User: Which surface does this 70-residue minibinder cover? Its target is the plasmid replication, integration and excision activator from Mycobacteriales.

Target: MVTGAMLAEAATVADGKLYVLGGVLTDFWQPPGGYLIETLLIVLIQAEEGDLHNPQFVEVSITTPDGKSGSSRLPVPEVATAGTRAGFFFHKIGFEAKVPGQYVIVVESVSLPIEVHAPQFG

Starting binder: IRIYVLQQTFEEIDKDMAKKLTKDLKAAKEYGGPPGEVEFEKRLGKIVISNLKKAKAYPDVVAELEEALQ

Predicted complex (target, then binder):
């Protein structure tokens, strides 16, 4: 069960613990020449004791300011649900932010509203 | 609209962390930075170096980060 999510610049793991650099991200700027934004998506997940079929994927979706939507699947590594450490995983995600405004990233039941800003000209 | 998922190995994730730390620590040497933030970044640097050395991965990236930690 997804219990939380956040966007960050980077992460690492030591002794079963998550270390985050540059989180939580909520604001992005349109890059020159391509509109591709990439960021690290960190997902908190709790495996339930009676669940014999821990999820191999969780859904991620994005909604644009002008109402367009897309989705993909986040692979869930086995270690994230094994119960030998805290339940977390992360993947780099990317999307084209052609229009500035509020985008909403959704990881199952968790919503991450972000603001994409036009580049500053001046 | 499409949303893309880029699956990386743990070593690739730590490489990205190491490169960001190197950049941030070099900037802090040149322009200054909040001492608590710099101390935290140095601690992360030691963790990432340990991880990458155990995996025998990205020795040039490790060397650059080791230099930035001095």
């Amino acid at each position: 069960m997804v219990t939380g999510a956040m966007l960050a610049e980077a992460a690492t793991v030591a002794d079963g613990k998550l270390y985050v650099l540059g989180g939580v991200l909520t604001d992005f700027w349109q890059p020159p020449g391509g509109y591709l934004i990439e960021t690290l998506l960190i997902v908190l997940i709790q495996a339930e004791e009676g669940d014999l079929h821990n999820p191999q994927f969780v859904e991620v979706s994005i909604t644009t300011p002008d109402g367009k939507s897309g989705s993909s699947r986040l692979p869930v590594p086995e270690v994230a649900t094994a119960g030998t450490r805290a339940g977390f995983f992360f993947h780099k995600i990317g999307f084209e932010a052609k229009v500035p405004g509020q985008y909403v990233i959704v990881v199952e039941s968790v919503s991450l509203p972000i603001e994409v800003h036009a580049p500053q000209f001046g | 609209i499409r949303i893309y998922v880029l699956q990386q190995t743990f070593e690739e994730i730590d490489k990205d962390m190491a490169k960001k730390l190197t950049k941030d620590l070099k900037a802090a040497k040149e322009y200054g930075g909040p001492p608590g933030e710099v101390e935290f970044e140095k601690r992360l640097g030691k963790i990432v170096i340990s991880n990458l050395k155990k995996a025998k991965a990205y020795p040039d990236v490790v060397a650059e980060l080791e230099e930035a930690l001095q």

Model: It covers a surface made of beta strands. The binder's strand pairs with the target's backbone at K92 and G94, while its two helices lie across target residues E9 to V13, Y19 and L21. All structures and binding changes here are computed predictions, not experimental observations. Each round is compared with the parent sequence, the best design so far.

User: What happens in the first round, with binder mutations V5L and D14E?

Model: Predicted affinity is much lower. On the binder's strand, position 5 keeps target L74 but trades H91 for P75. In the first helix, E14 still hydrogen-bonds to target T12. Both side chains are longer and may fit less well, but the contacts, some of them new, don't explain so large a drop.

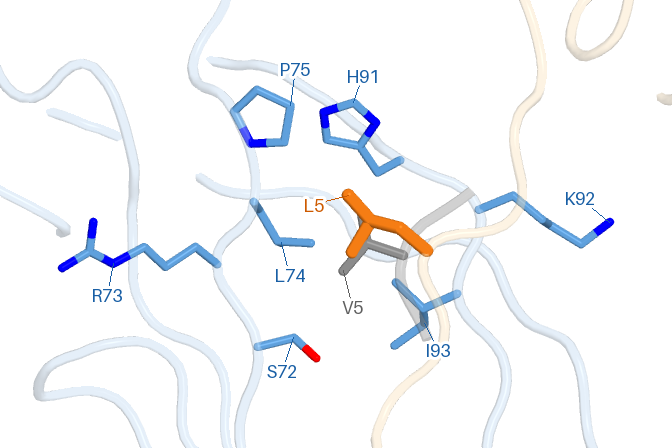
V5L near target L74, P75 and H91, with the old side chain gray, the new one orange and target residues blue. Only one of the repeated predictions is pictured each time, with dashes for its possible hydrogen bonds; the discussion ignores those that don't recur across predictions.

User: What about Y4F with L6M?

Model: Predicted affinity is about the same, so the parent sequence stays. Both strand positions keep their backbone hydrogen bonds, to target G94 and K92 respectively, and M6 also reaches target E38. Backbone pairing needs no particular side chain, which may explain the tolerance.

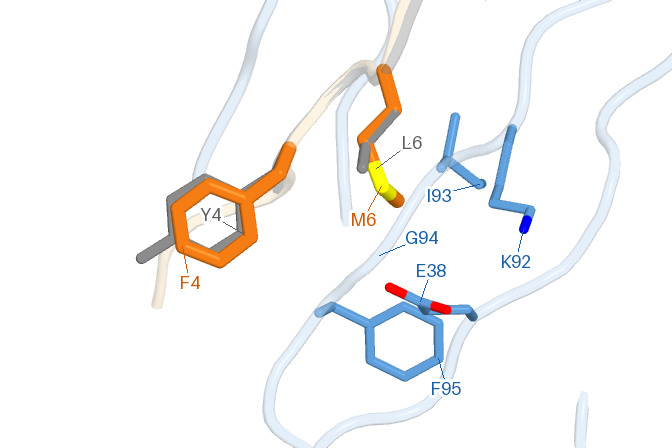
Y4F and L6M beside target E38, K92, I93 and G94.

User: And D16L with N51D?

Model: This pair underperforms badly in silico. Leucine cannot make D16's salt bridge to target K92. In the second helix, N51 hydrogen-bonds to target T12 and the V13 backbone, whereas D51 only grazes V13, plausibly because aspartate lacks the amide's hydrogen donor. Binder L44 and V48 lose contacts too. Either mutation could be responsible.

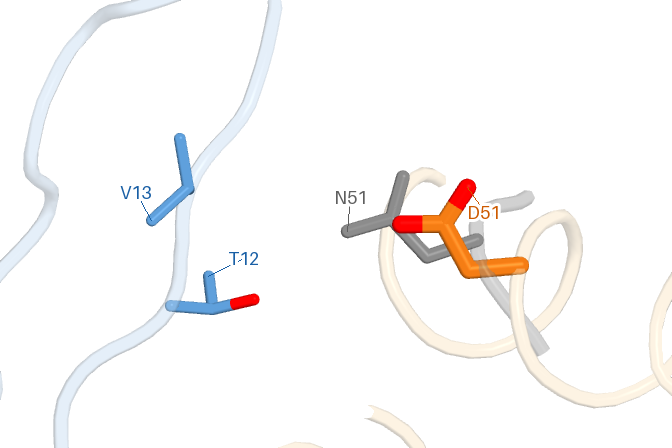
N51D beside target T12 and V13.

User: How do I3V and K20Y fare?

Model: Predicted affinity is lower. On the strand, the shorter V3 loses target V60 and picks up G70 and S72. In the first helix, Y20 still lies against target E9 and L21 but forfeits lysine's salt bridge to E9. Less hydrophobic burial, the missing charge pair or both may be the cost.

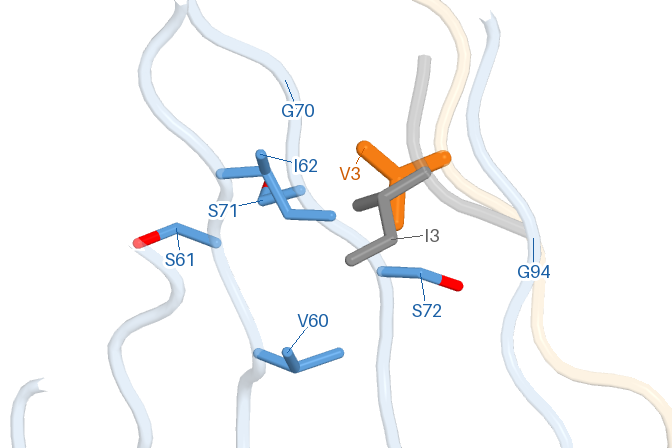
I3V among target V60, I62, G70, S71 and S72.

User: What do Y4L and L6A do?

Model: They leave predicted affinity essentially unchanged. The backbone bonds to target G94 and K92 persist. A6 no longer reaches target I93, but it gains a backbone hydrogen bond to H91, and binder I3 now touches I93. Neither position seems to require its original bulk.

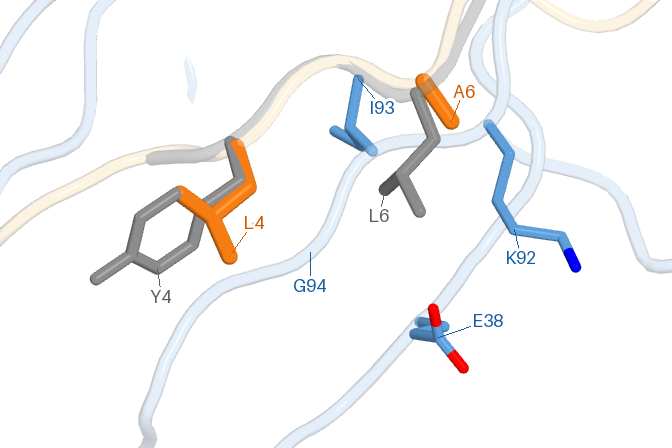
Y4L and L6A near target K92, I93 and G94.

User: What comes of I3N with D24V?

Model: The variant underperforms in silico. N3 leaves the target's hydrophobic V60 and I62, touching F95 and hydrogen-bonding to S72 instead, probably a poor trade. Position 24, in the first helix, has no steady contact before or after, though binder K20 loses its salt bridge to target E9, which could also matter.

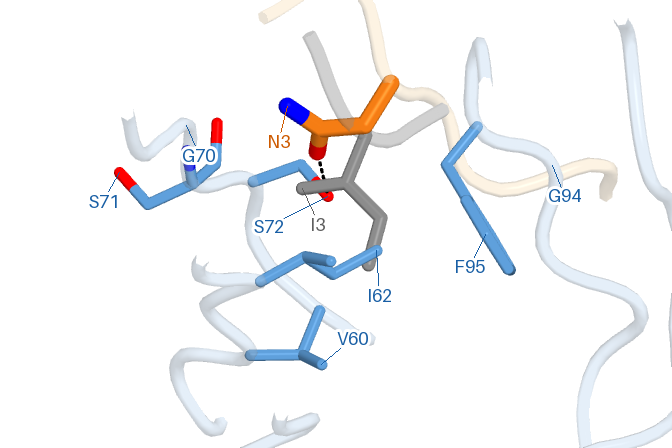
I3N near target V60, I62, S72 and F95.

User: And M17R with F40M?

Model: Predicted affinity is far lower, and the binder cannot be placed reliably. In the parent sequence, M17 in the first helix nestles against target A10, A11, T12 and L21, while F40 in the second only skims V20 and L21. A charge probably suits M17's largely nonpolar patch poorly, although the mutations aren't separated.

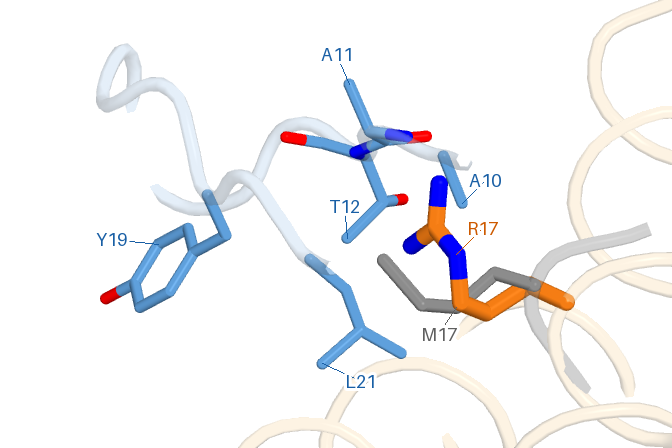
M17R beside target A10, A11, T12 and L21.

User: How about I3F and Y4T?

Model: They roughly match the parent sequence in silico. F3 retains target V60, I62 and S71 and adds S61, G70 and I93, so there appears to be room for a larger hydrophobic group. T4 keeps the pairing with target G94 and adds a hydrogen bond to its backbone. The extra contacts bring no clear gain.

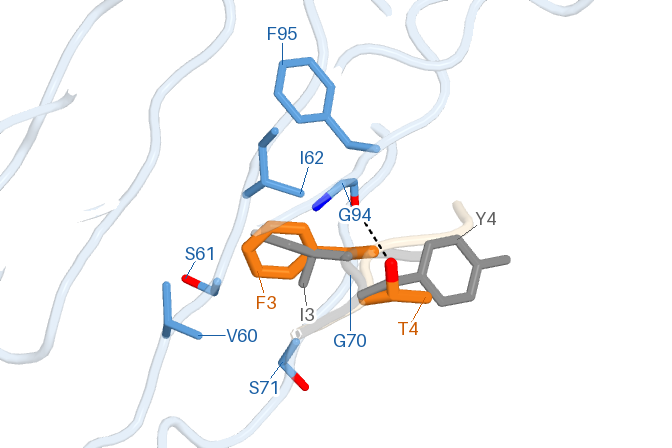
I3F and Y4T near target V60, I62, S71 and G94.

User: What is the result for M17W with N51I?

Model: Predicted affinity is much lower, with no dependable bound arrangement to inspect. Tryptophan may be too bulky for methionine's place against target A10 to T12, and isoleucine cannot reproduce asparagine's side-chain hydrogen bonds to T12 and V13.

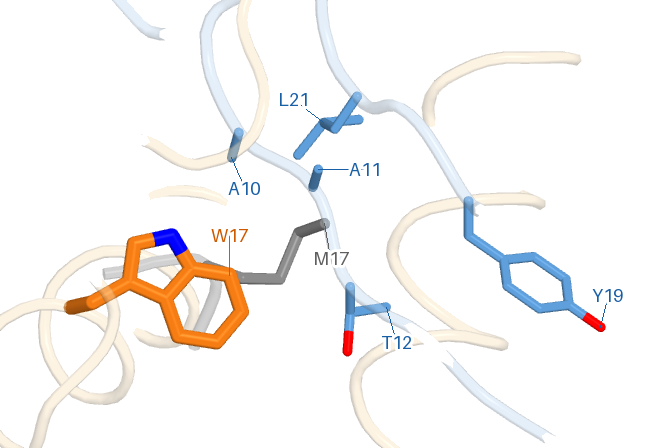
M17W laid onto the earlier design's pose, near target A10, A11, T12 and L21.

User: And V5I with K20Y?

Model: This combination underperforms in silico. I5 preserves valine's contacts with target L74 and H91 and adds S72. Y20 again gives up the salt bridge to target E9. Both rounds containing K20Y fall behind, which suggests that a positive charge near E9 is useful.

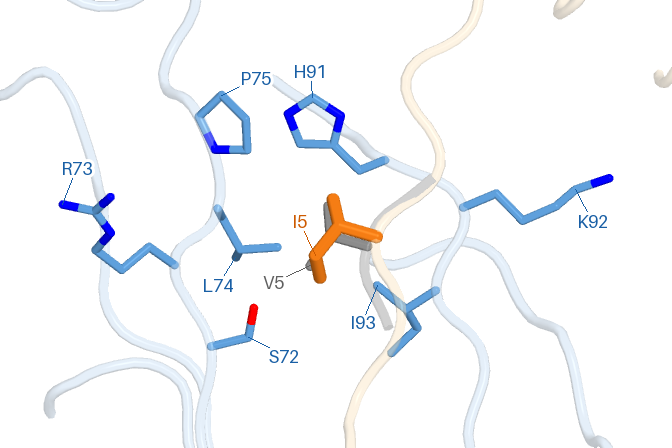
V5I beside target S72, L74 and H91.

User: What about Q8E with M17Y?

Model: Predicted affinity is far lower. E8, in the loop after the strand, gains a salt bridge to target K92, and Y17 touches the same residues as methionine. However, binder L44 loses target L21, and binder V48 loses T12. The rigid ring may be wedging the second helix away, though Q8E cannot be excluded as a cause.

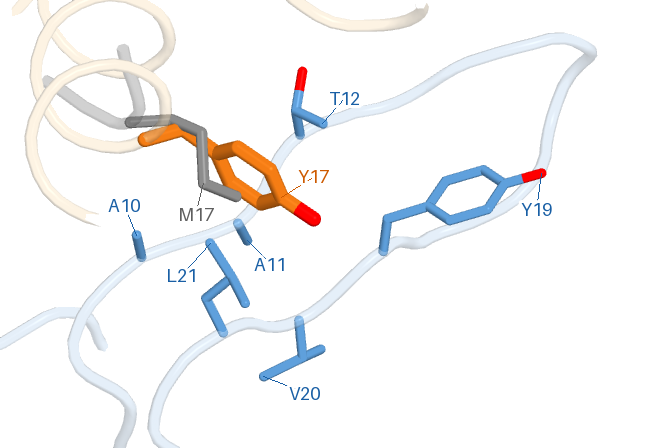
M17Y near target A10, A11, T12 and L21.

User: How do L6I and E41M compare?

Model: They come out about level in silico. I6 keeps the backbone bond to target K92 and exchanges I93 for E38. Position 41, in the second helix, only brushes target L21 either way. Binder N51 loses its hydrogen bond to target T12, so that particular bond may be dispensable.

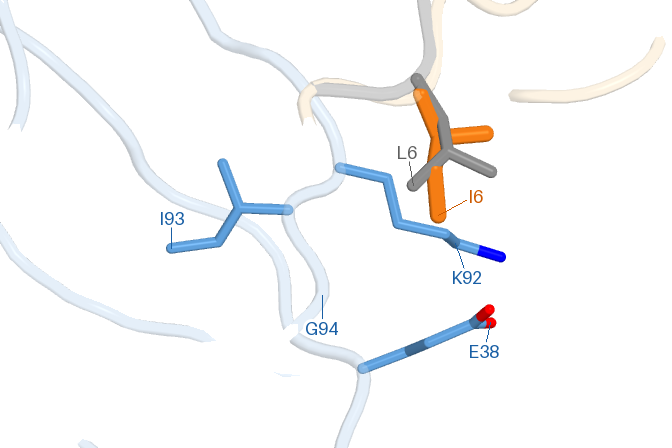
L6I beside target E38, K92 and I93.

User: What happens with K20E and N51L?

Model: The design underperforms severely in silico, and its placement on the target is uncertain. E20 would put a negative charge where lysine pairs with target E9, while L51 removes the amide that bonds to T12 and V13. Repulsion and lost hydrogen bonding are both plausible causes.

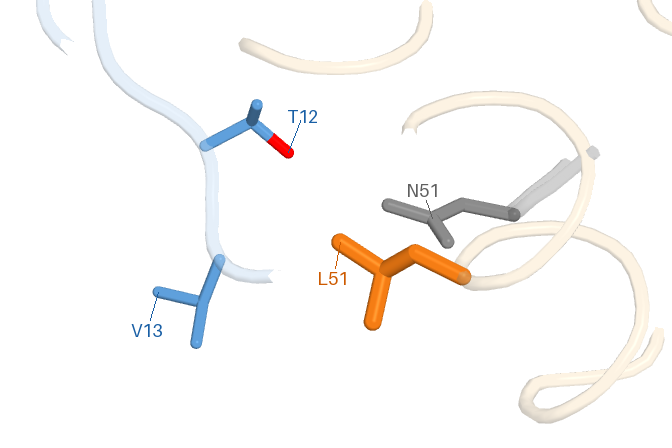
N51L beside target T12 and V13.

User: And D24K with F40Y?

Model: Predicted affinity is higher, and this becomes the parent sequence. Where D24 has no steady contact, K24 forms a salt bridge with target E9 and rests against target L21, taking over both interactions from binder K20. Y40 turns a marginal contact into a hydrogen bond to the target's V20 backbone, presumably through its hydroxyl. Either mutation or both may supply the gain.

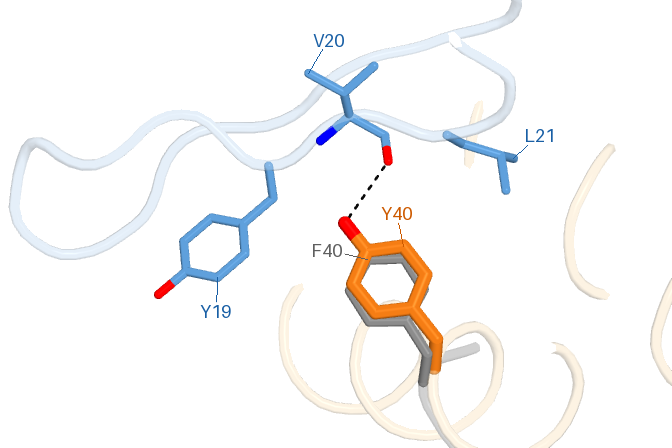
F40Y near target Y19, V20 and L21.

User: On that new parent sequence, what do E41V and N51V do?

Model: They make predicted affinity much lower. V41 loses an already faint contact with target L21. V51 merely grazes target V13 and A14, without asparagine's hydrogen bonds, which seems the likelier problem. A hydrogen bond from binder Y4 to target E38, present in this parent sequence, also disappears.

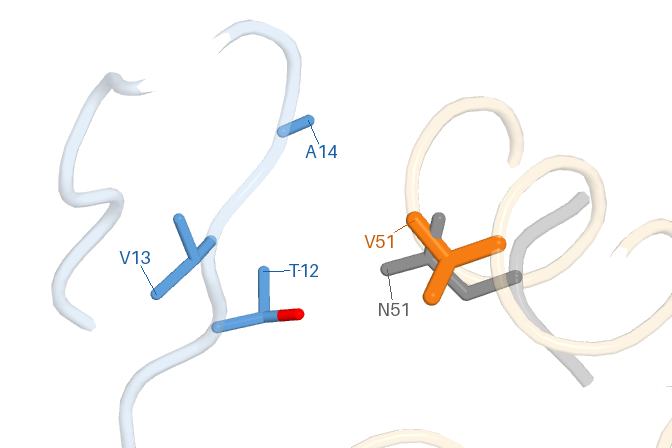
N51V near target T12, V13 and A14.

User: How about D14I and L21F?

Model: They underperform heavily in silico, and no trustworthy complex emerges. Both sit in the first helix. Isoleucine cannot supply D14's hydrogen bond to target T12, and phenylalanine may crowd the spot where binder L21 meets the target's own L21.

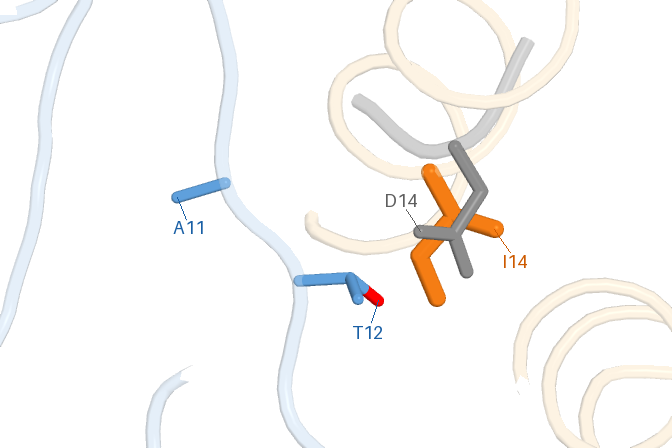
D14I beside target A11 and T12.

User: What about D16E with E41R?

Model: Predicted affinity hardly moves, so neither is kept. E16 preserves the salt bridge to target K92, suggesting that charge matters more than length there. R41 remains at the fringe of target L21, which may be why reversing its charge is tolerated.

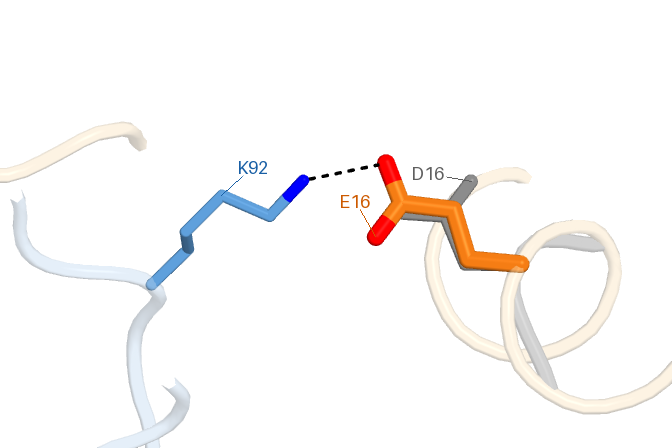
D16E beside target K92.

User: And Y4R with K20A?

Model: The variant is on a par with the parent sequence in silico and isn't carried forward. R4 loses tyrosine's contacts with target L36 and E38 but keeps the backbone bond to G94. A20 gives up target E9 and A10. Lysine is probably expendable here because binder K24 now pairs with E9.

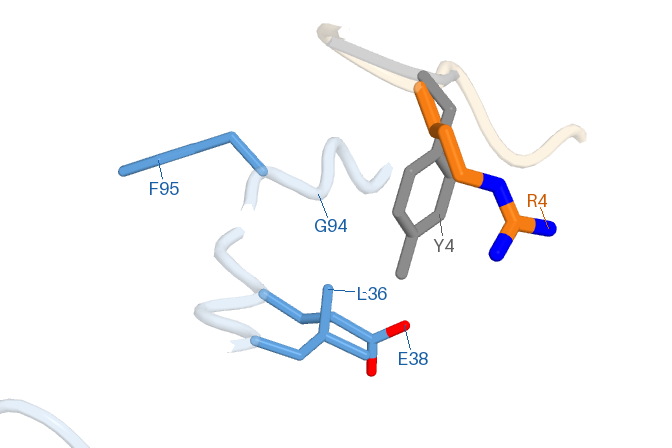
Y4R near target L36, E38 and G94.

User: What comes of Y4W with L6I?

Model: This pair outperforms the parent sequence in silico, and both mutations are kept. W4 leaves target L36 and E38 to lie along G94, F95 and E96, while I6 adds E38 and I93 to its K92 contact. Both backbone bonds remain. Binder R2 also gains one with target E96, and binder I3 reaches F95. Since L6I brought no gain alongside E41M, the broad tryptophan ring may be the main contributor, but no variant isolates it.

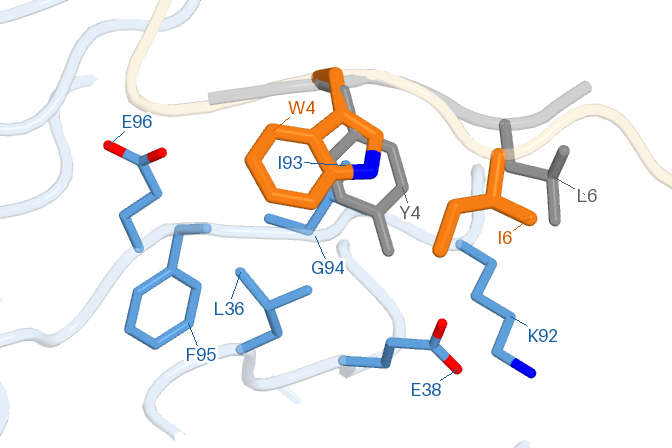
Y4W and L6I near target E38, K92, I93, G94, F95 and E96.

User: Which design is best overall?

Model: The predictions favor the one carrying Y4W, L6I, D24K and F40Y, whose interface is modelled with confidence.

Final binder: IRIWVIQQTFEEIDKDMAKKLTKKLKAAKEYGGPPGEVEYEKRLGKIVISNLKKAKAYPDVVAELEEALQ

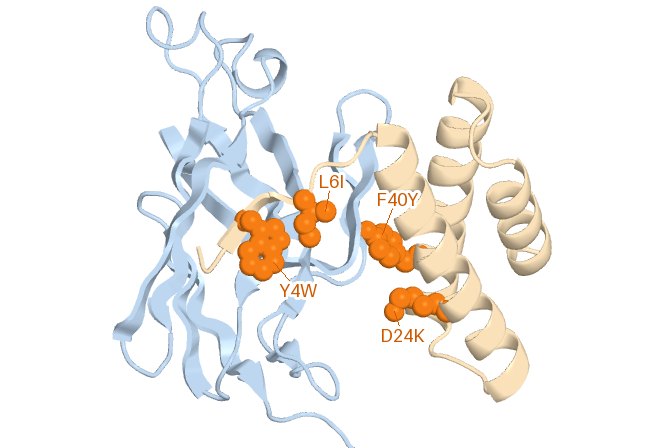
The whole final complex, with the target pale blue, the binder pale orange and the side chains that differ from the start as orange spheres.

User: So what does this target want from a binder?

Model: The predictions favor a strand paired with target K92, G94 and E96. Binder position 3 suits a sizeable hydrophobic residue, isoleucine or phenylalanine, against target V60 and I62, and valine remains the choice at 5, beside L74 and H91. Positions 4 and 6 accept varied side chains, with tryptophan and isoleucine the best pair seen.

On the binder's helices, they favor flexible, nonpolar methionine at 17, aspartate at 14 and asparagine at 51, all around target T12, with leucine at 21 against target L21. They also favor an acid at 16 for target K92, a lysine within reach of target E9, as at 24, and tyrosine at 40 for the target's V20 backbone. Binder position 41 seems to contribute little.

They disfavor charged or aromatic residues at 17, replacing the amide at 51, a smaller or polar side chain at 3, and leaving target E9 without a positive partner. Because the mutations come in pairs, each of these single-position preferences is an inference.